Target, a DUF1801 domain-containing protein from Rhodobacterales: MGFVLDTRLGTFEDVAAKVPAHRPLLEAIRALVARHAPGAVESASAREGSVWWGMGGNKMKDGFAWAMPHKAHVNFGFMQGAHLPDPQGRLDGTGKSLRHVKLRTPAEVEDPALAALLDAAVAERRAAAEGAPGHDTKG

Starting binder, a 72-residue minibinder: QEDWTDAEILDFYQNAFSRKQFRELAKLLGLPVEKLTDETMLAIAKAHRSSPEMERIVEIVFEVDSEGDDEQ

Predicted starting complex, target first:
Amino acid sequence: MGFVLDTRLGTFEDVAAKVPAHRPLLEAIRALVARHAPGAVESASAREGSVWWGMGGNKMKDGFAWAMPHKAHVNFGFMQGAHLPDPQGRLDGTGKSLRHVKLRTPAEVEDPALAALLDAAVAERRAAAEGAPGHDTKG
Amino acid sequence: QEDWTDAEILDFYQNAFSRKQFRELAKLLGLPVEKLTDETMLAIAKAHRSSPEMERIVEIVFEVDSEGDDEQ
């Protein structure tokens, strides 16, 4: 089960190789996204140290989720996180739309609340992509 | 090229960096630190997006963990 890879700014491997202590956690997050959004576009920024998933190649317009390792944890974020149902209070962060969950171990990726947040994020962005005229011409 | 608006850049970076990390970067860049404004955070975010040297500076500052979040 795989992604459509957008490698213009780097790859998942470029990010994971820089943070070997977080690699198993990043791989668990990537696998979760692949299960819940088969065929999503995966892009990475080697420079930013981030991995992104979306309905197309424009991170801010098409993206539903991202992951960014920090020193002691990985942020797993949702582009429309401020608007997602969050009954377990898992979302952290400030700003207009983006929110994240701080993850420290691969076992934490198995939390059903996280899968529910991801499903809601995917559904929101899929609906937006379906309604956008001419989105295929963006490249 | 990713053409993010200023609002999008700020929204992402408020989730990517802690406020402690923003203050450390502001000090290094000679920007105001007493009241960490959206304008200051945006300037830091834009520098990080555009400069390999800024990326290296951010890595050094990232060794200063967010208080209360990253003590483990």

All structures and binding changes here are a computational model's predictions, not observations.

Step 1, E8->I + P52->T + F62->Y, was predicted to be damaging relative to the starting design. The variant could not be placed reliably on the target. Binder E8 had rested against target M60, while P52 and F62 had only grazed target R47 and K71; no single mutation could be blamed.

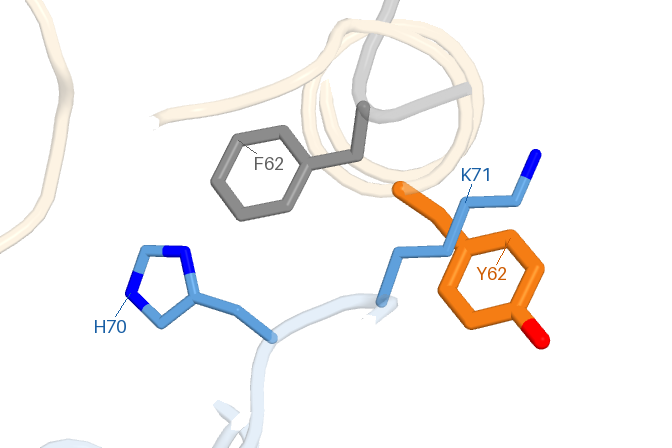
F62->Y laid onto the earlier pose near target H70 and K71, with the old side chain gray, the new one orange and target residues blue. Here and below, any dashes link polar atoms that lie close in one sampled model; only those that persist from model to model count as bonds in the text.

Step 2 combined E2->R + E8->D + F12->L + D69->E and was also predicted to be damaging, leaving the binding mode uncertain. Binder F12 had lain against target W52, W66 and L98, a hydrophobic patch that leucine might fill less well. Arginine at position 2 may also have repelled target K59.

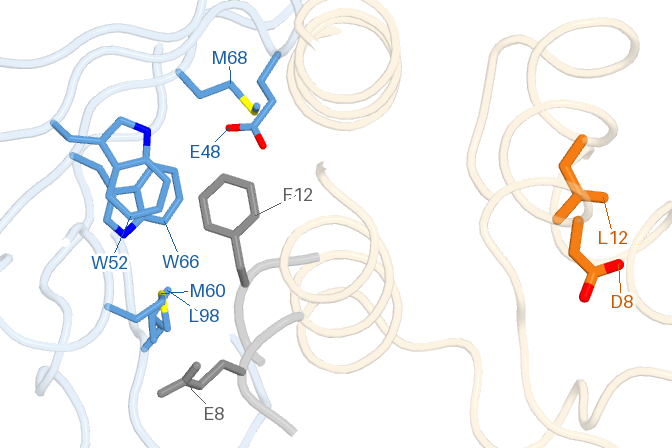
F12->L and E8->D laid onto the earlier pose, with target W52, M60, W66 and L98.

In step 3, M54->Y was predicted to be strongly advantageous and became the current lead. The methionine, in binder helix 4, had made no lasting target contact, whereas tyrosine lay against target R47 and E48, its ring probably suiting their long side chains. Binder Q1 gained a hydrogen bond to R47 and E63 a salt bridge to target K71, although W4, F12 and A16 lost contact with target K59, W66 and M68, respectively.

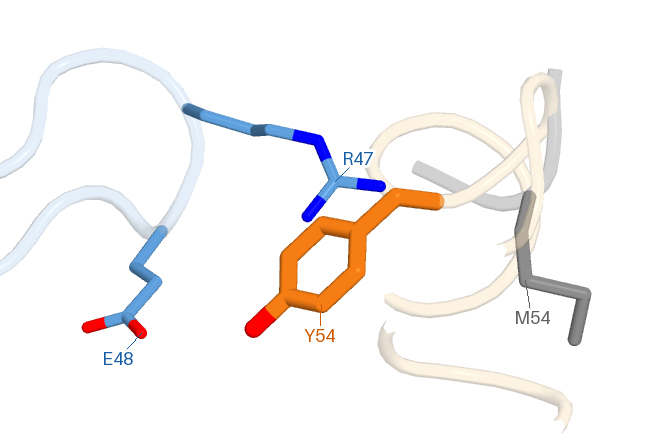
M54->Y with target R47 and E48.

Step 4, W4->A + Y54->N + E55->D, was predicted to be severely damaging, and no dependable complex emerged. It removed the binder rings that had covered target W52 and M60 (W4) and R47 and E48 (Y54). It also shortened the acid that had paired with target K18. Any of these could have mattered.

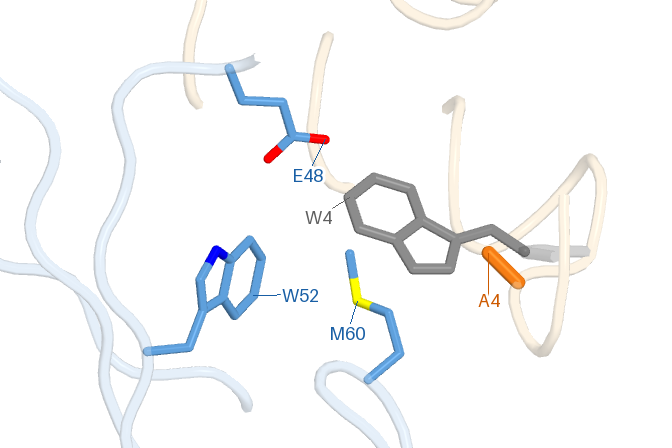
W4->A laid onto the earlier pose, with target E48, W52 and M60.

For step 5, Q1->R + E2->K + Q14->F + Y54->F, the prediction was again severely damaging. The binder's placement became uncertain. Its Q1 had hydrogen-bonded to target R47 and its E2 had formed a salt bridge with target K59, so the new positive charges plausibly met repulsion.

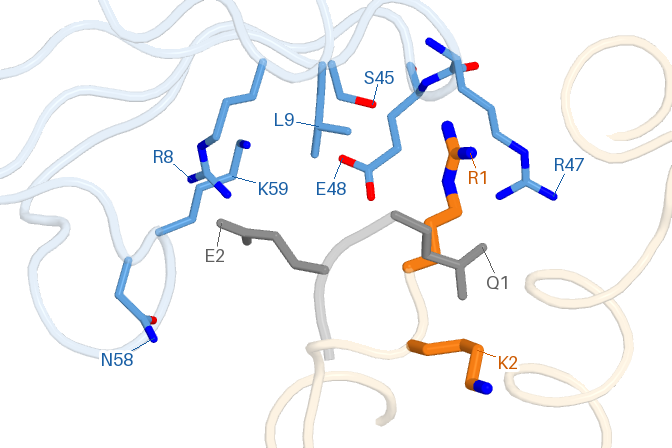
E2->K and Q1->R laid onto the earlier pose, with target R47, N58 and K59.

Step 6 tried Q1->M + F12->R + Y54->M, which was predicted to be highly damaging and yielded no trustworthy arrangement. It undid the tyrosine gained in step 3 and put a charge where binder F12 had met target W52, M60 and L98, probably a poor match for that nonpolar surface.

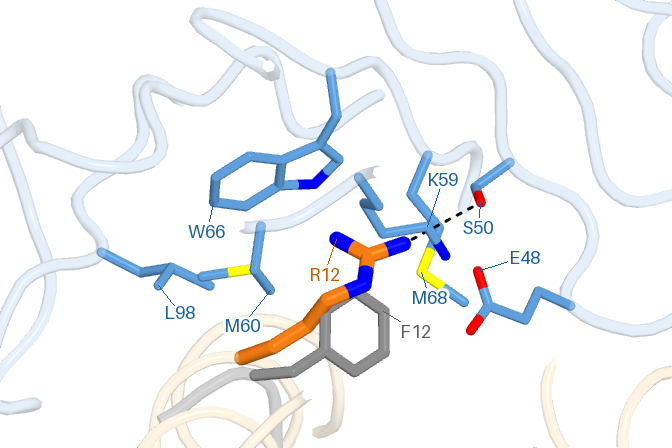
F12->R with target M60, W66, M68 and L98.

In step 7, E55->I alone was predicted to be severely damaging, with no reliable docking. Binder E55 had formed a salt bridge with target K18 and leaned on R47. A branched, uncharged side chain presumably could not stand in for an acid between these basic residues.

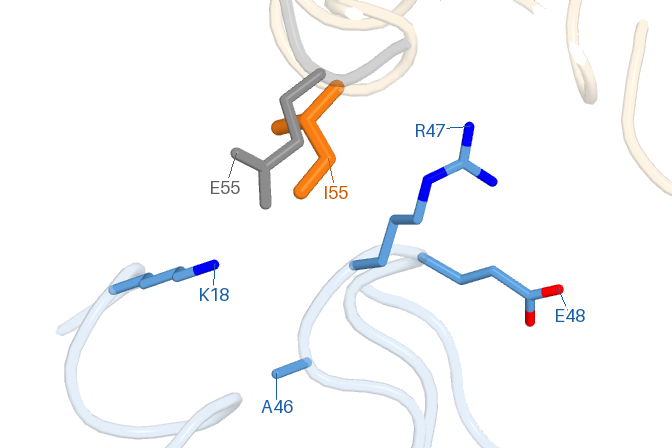
E55->I laid onto the earlier pose, with target K18 and R47.

The mutation in step 8, S50->T, was predicted to be tolerated, with essentially no change, and was not kept. Both side chains, in binder helix 3, merely brushed target R47.

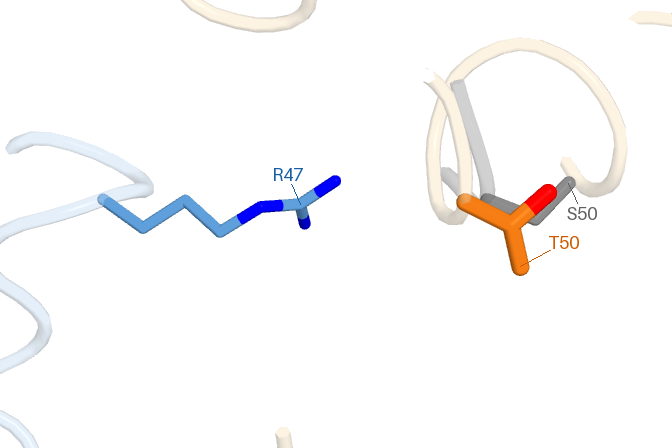
S50->T with target R47.

Step 9, Y54->F + E55->L + F62->I + E63->M, was predicted to be very damaging and left the complex unresolved. Binder helix 4 gave up the acids that had paired with target K18 and K71, along with the F62 ring against target H70. Lost charge pairing was a likely contributor.

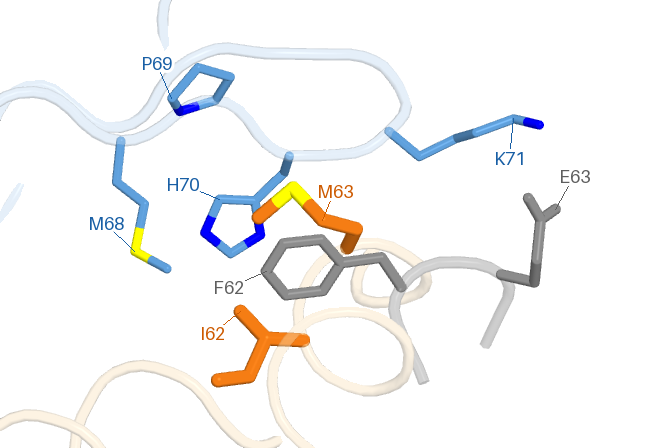
F62->I and E63->M laid onto the earlier pose, with target H70 and K71.

Step 10, A16->T + V58->R + D70->E, was predicted to be advantageous and became the current lead. Binder A16 had only skimmed target H70, but threonine settled against target M68. R58 reached the backbone of target R47 and E48 with hydrogen bonds, where valine had made no stable contact. Position 70 stayed off the interface. Either new interaction could have supplied the gain.

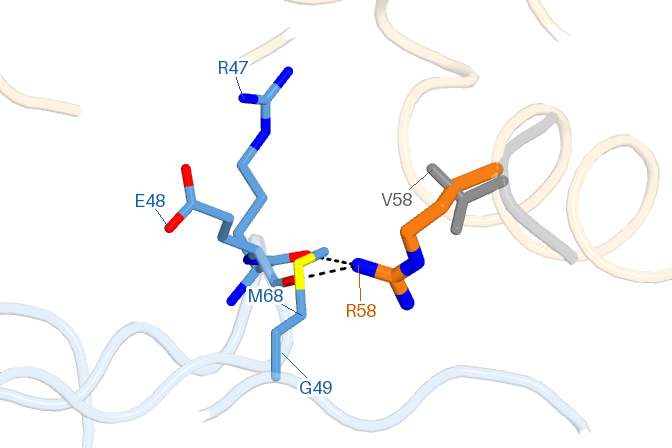
V58->R with target R47, E48 and M68.

With E2->G + E8->I + R58->I + E63->D, step 11 was predicted to be severely damaging. No convincing complex formed in the model. The side chains that had paired with target K59 and bonded to the R47 and E48 backbone were gone, and the shorter D63 may have fallen short of target K71.

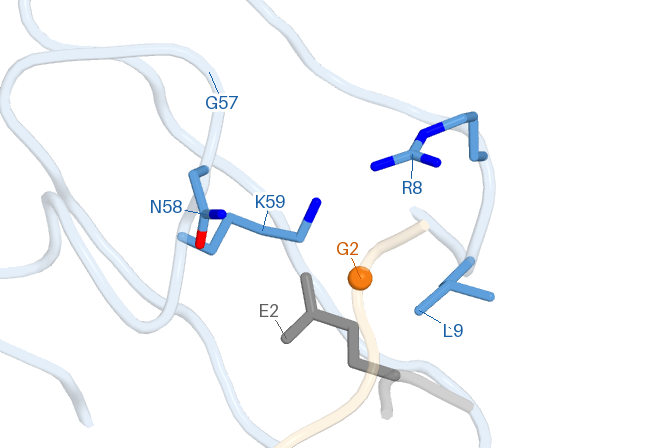
E2->G with target G57, N58 and K59.

Step 12, N15->E + E55->M + R58->H + E71->D, was predicted to be highly damaging. Binder E15 kept asparagine's contacts with target W66, L98 and H100 but lost R99. M55 still touched target R47 but had no salt bridge to K18, and H58 lacked arginine's backbone hydrogen bonds. These polar losses probably outweighed a regained contact between binder F12 and target W66.

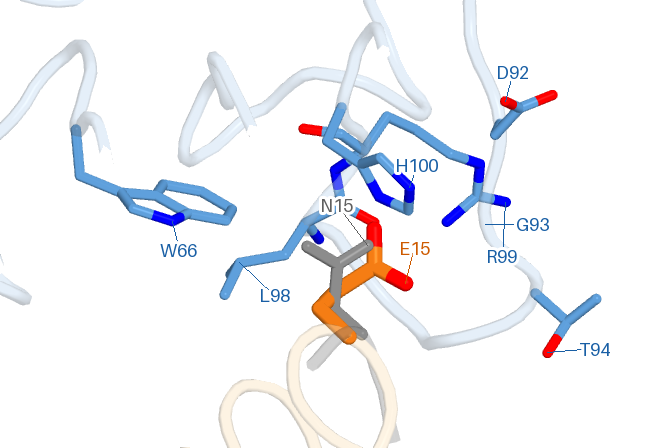
N15->E with target W66, L98, R99 and H100.

Step 13 brought F12->W + R23->K + R58->E + E59->R, a set predicted to be advantageous, and it became the current lead. In binder helix 1, W12 kept phenylalanine's contacts with target E48, M60 and L98, left W52, and added K59, W66 and M68. That broader coverage was the likeliest source of the gain, though it was not tested alone. E58 gave up the backbone hydrogen bonds, and binder positions 23 and 59 made no lasting target contact. Binder E2 traded its salt bridge with target K59 for a hydrogen bond to that residue's backbone, and W4 moved from target W52 to K59.

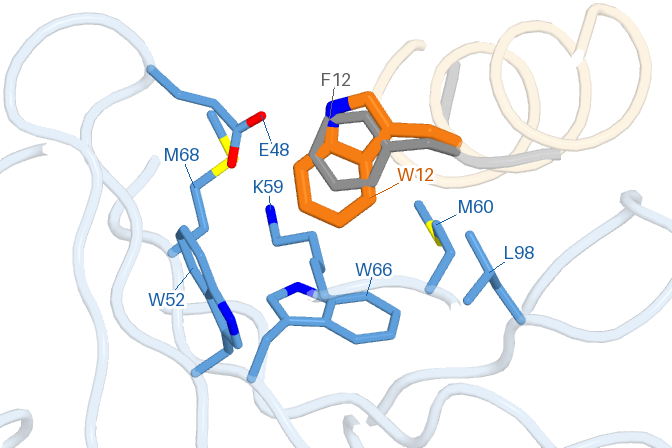
F12->W with target W52, K59, M60, W66, M68 and L98.

Step 14, W12->I + E55->M + F62->S, was predicted to be severely damaging; the binder had no dependable position. Smaller side chains replaced the ring spanning target M60, W66 and L98 and the one against target M68 and H70, probably leaving too little hydrophobic contact. The acid beside target R47 was lost too.

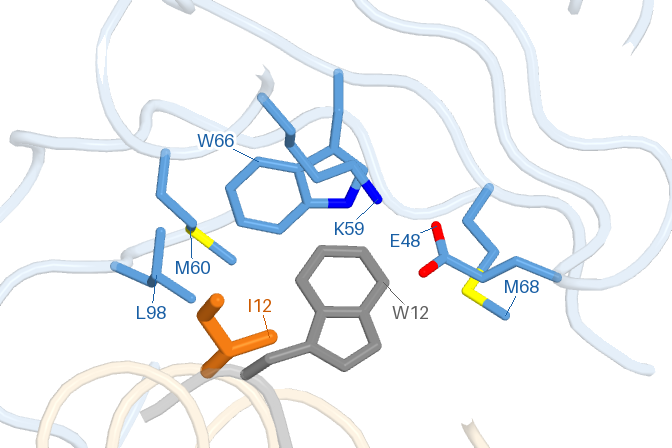
W12->I laid onto the earlier pose, with target M60, W66, M68 and L98.

In step 15, E63->Q by itself was predicted to be strongly damaging. Binder E63 had formed a salt bridge with target K71, whereas glutamine held no lasting contact and the binder shifted. Since the two side chains are nearly the same size, the charge appeared to be what mattered.

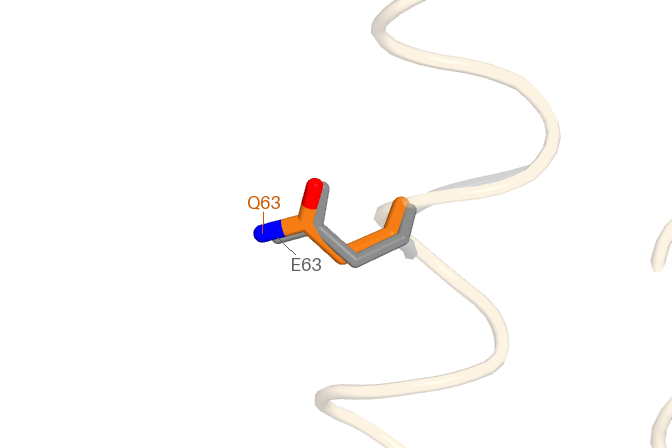
E63->Q with the old binder laid onto the new pose and no target residue close enough to draw.

Step 16, R49->L + S51->W + Y54->F + E58->S, was predicted to be very damaging. Binder L49 kept its backbone hydrogen bond to target R47, but W51 lost the one serine had made. F54 retained target R47 but not E48, hinting at a role for the tyrosine hydroxyl, and S58 lost a faint contact. Binder E2, W4 and W12 also exchanged some contacts, so the cause remained unclear.

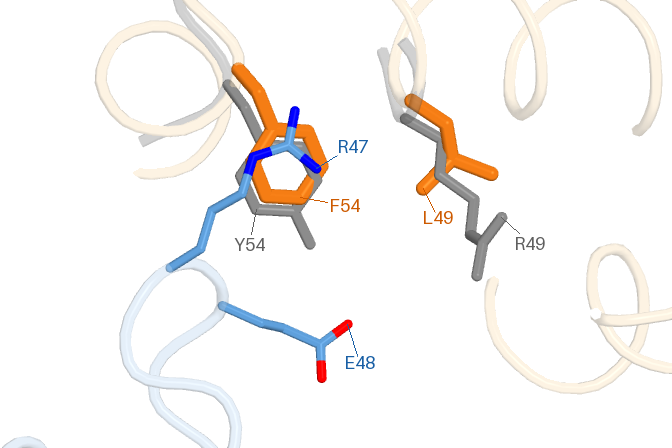
Y54->F and R49->L with target R47 and E48.

For step 17, W4->F alone was predicted to be severely damaging. Tryptophan, in the binder's opening loop, had lain against target K59 and M60. Phenylalanine instead met target L9, S45, E48, W52 and K59 in a different binding arrangement. Touching more residues did not help, and the larger ring may have been needed to hold the original orientation.

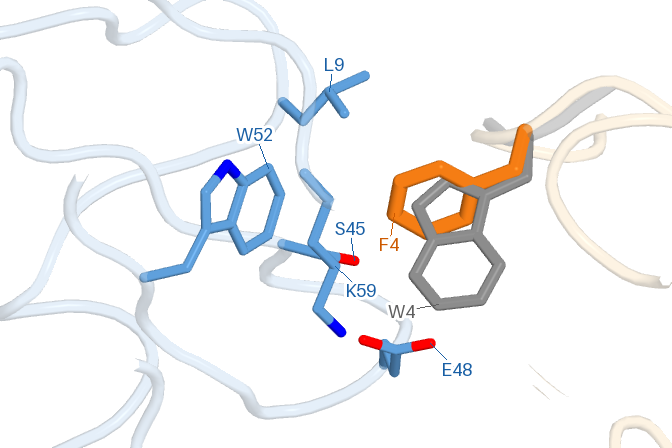
W4->F with the old binder laid onto the new pose, near target L9, S45, E48, W52 and K59.

Step 18, D11->I + W12->Y + S51->Y + E63->Q, was predicted to be highly damaging and gave no reliable complex. Binder D11 had hydrogen-bonded to the backbone of target K96, S97 and L98, which isoleucine's side chain cannot do. The set also shrank the ring at position 12 and included E63->Q, which had been costly on its own.

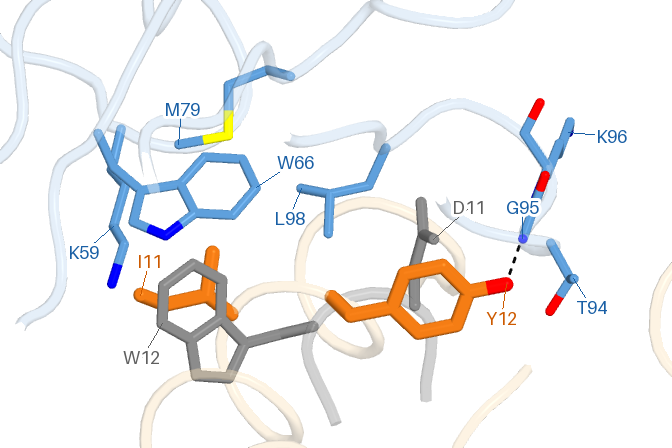
W12->Y and D11->I with target W66, G95, K96 and L98.

The best design was that of step 13, carrying F12->W + A16->T + R23->K + M54->Y + V58->E + E59->R + D70->E. It was predicted to bind far better than the start, with a confidently modelled interface.

Final binder: QEDWTDAEILDWYQNTFSRKQFKELAKLLGLPVEKLTDETMLAIAKAHRSSPEYERIERIVFEVDSEGDEEQ

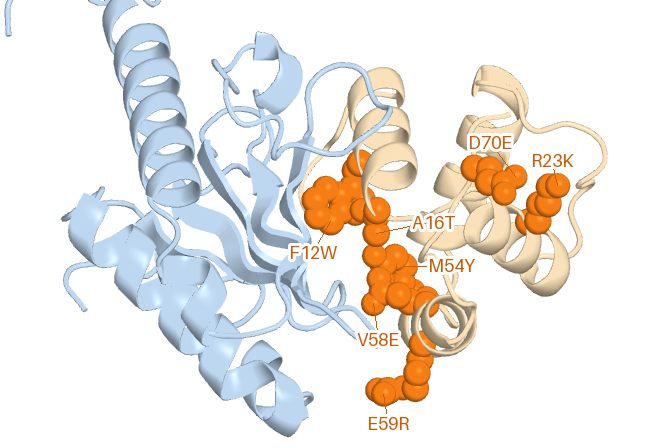
The final complex, with the target pale blue, the binder pale orange and side chains that differ from the start as orange spheres.

Overall, the predictions favored large aromatic side chains bordered by acids that complement the target's basic residues. Single mutations gave the firmest support for binder Y54 against target R47 and E48, W4 against target K59 and M60, and a negative charge at 63 for target K71. They also supported glutamate at 55 beside target R47, although its K18 salt bridge was absent from the final model.

Combined mutations and contacts suggested tryptophan at 12 across target M60, W66, M68 and L98, with T16 and F62 also covering M68. Polar binder residues completed the interface: D11 bonded to the backbone of target K96 to L98, N15 to target H100, and E2 to the K59 backbone, while E67 paired with target R104. The predictions argued for avoiding smaller side chains at 4, 12 and 54, loss of the acids at 55 and 63, and, less certainly, positive charges at 1 and 2.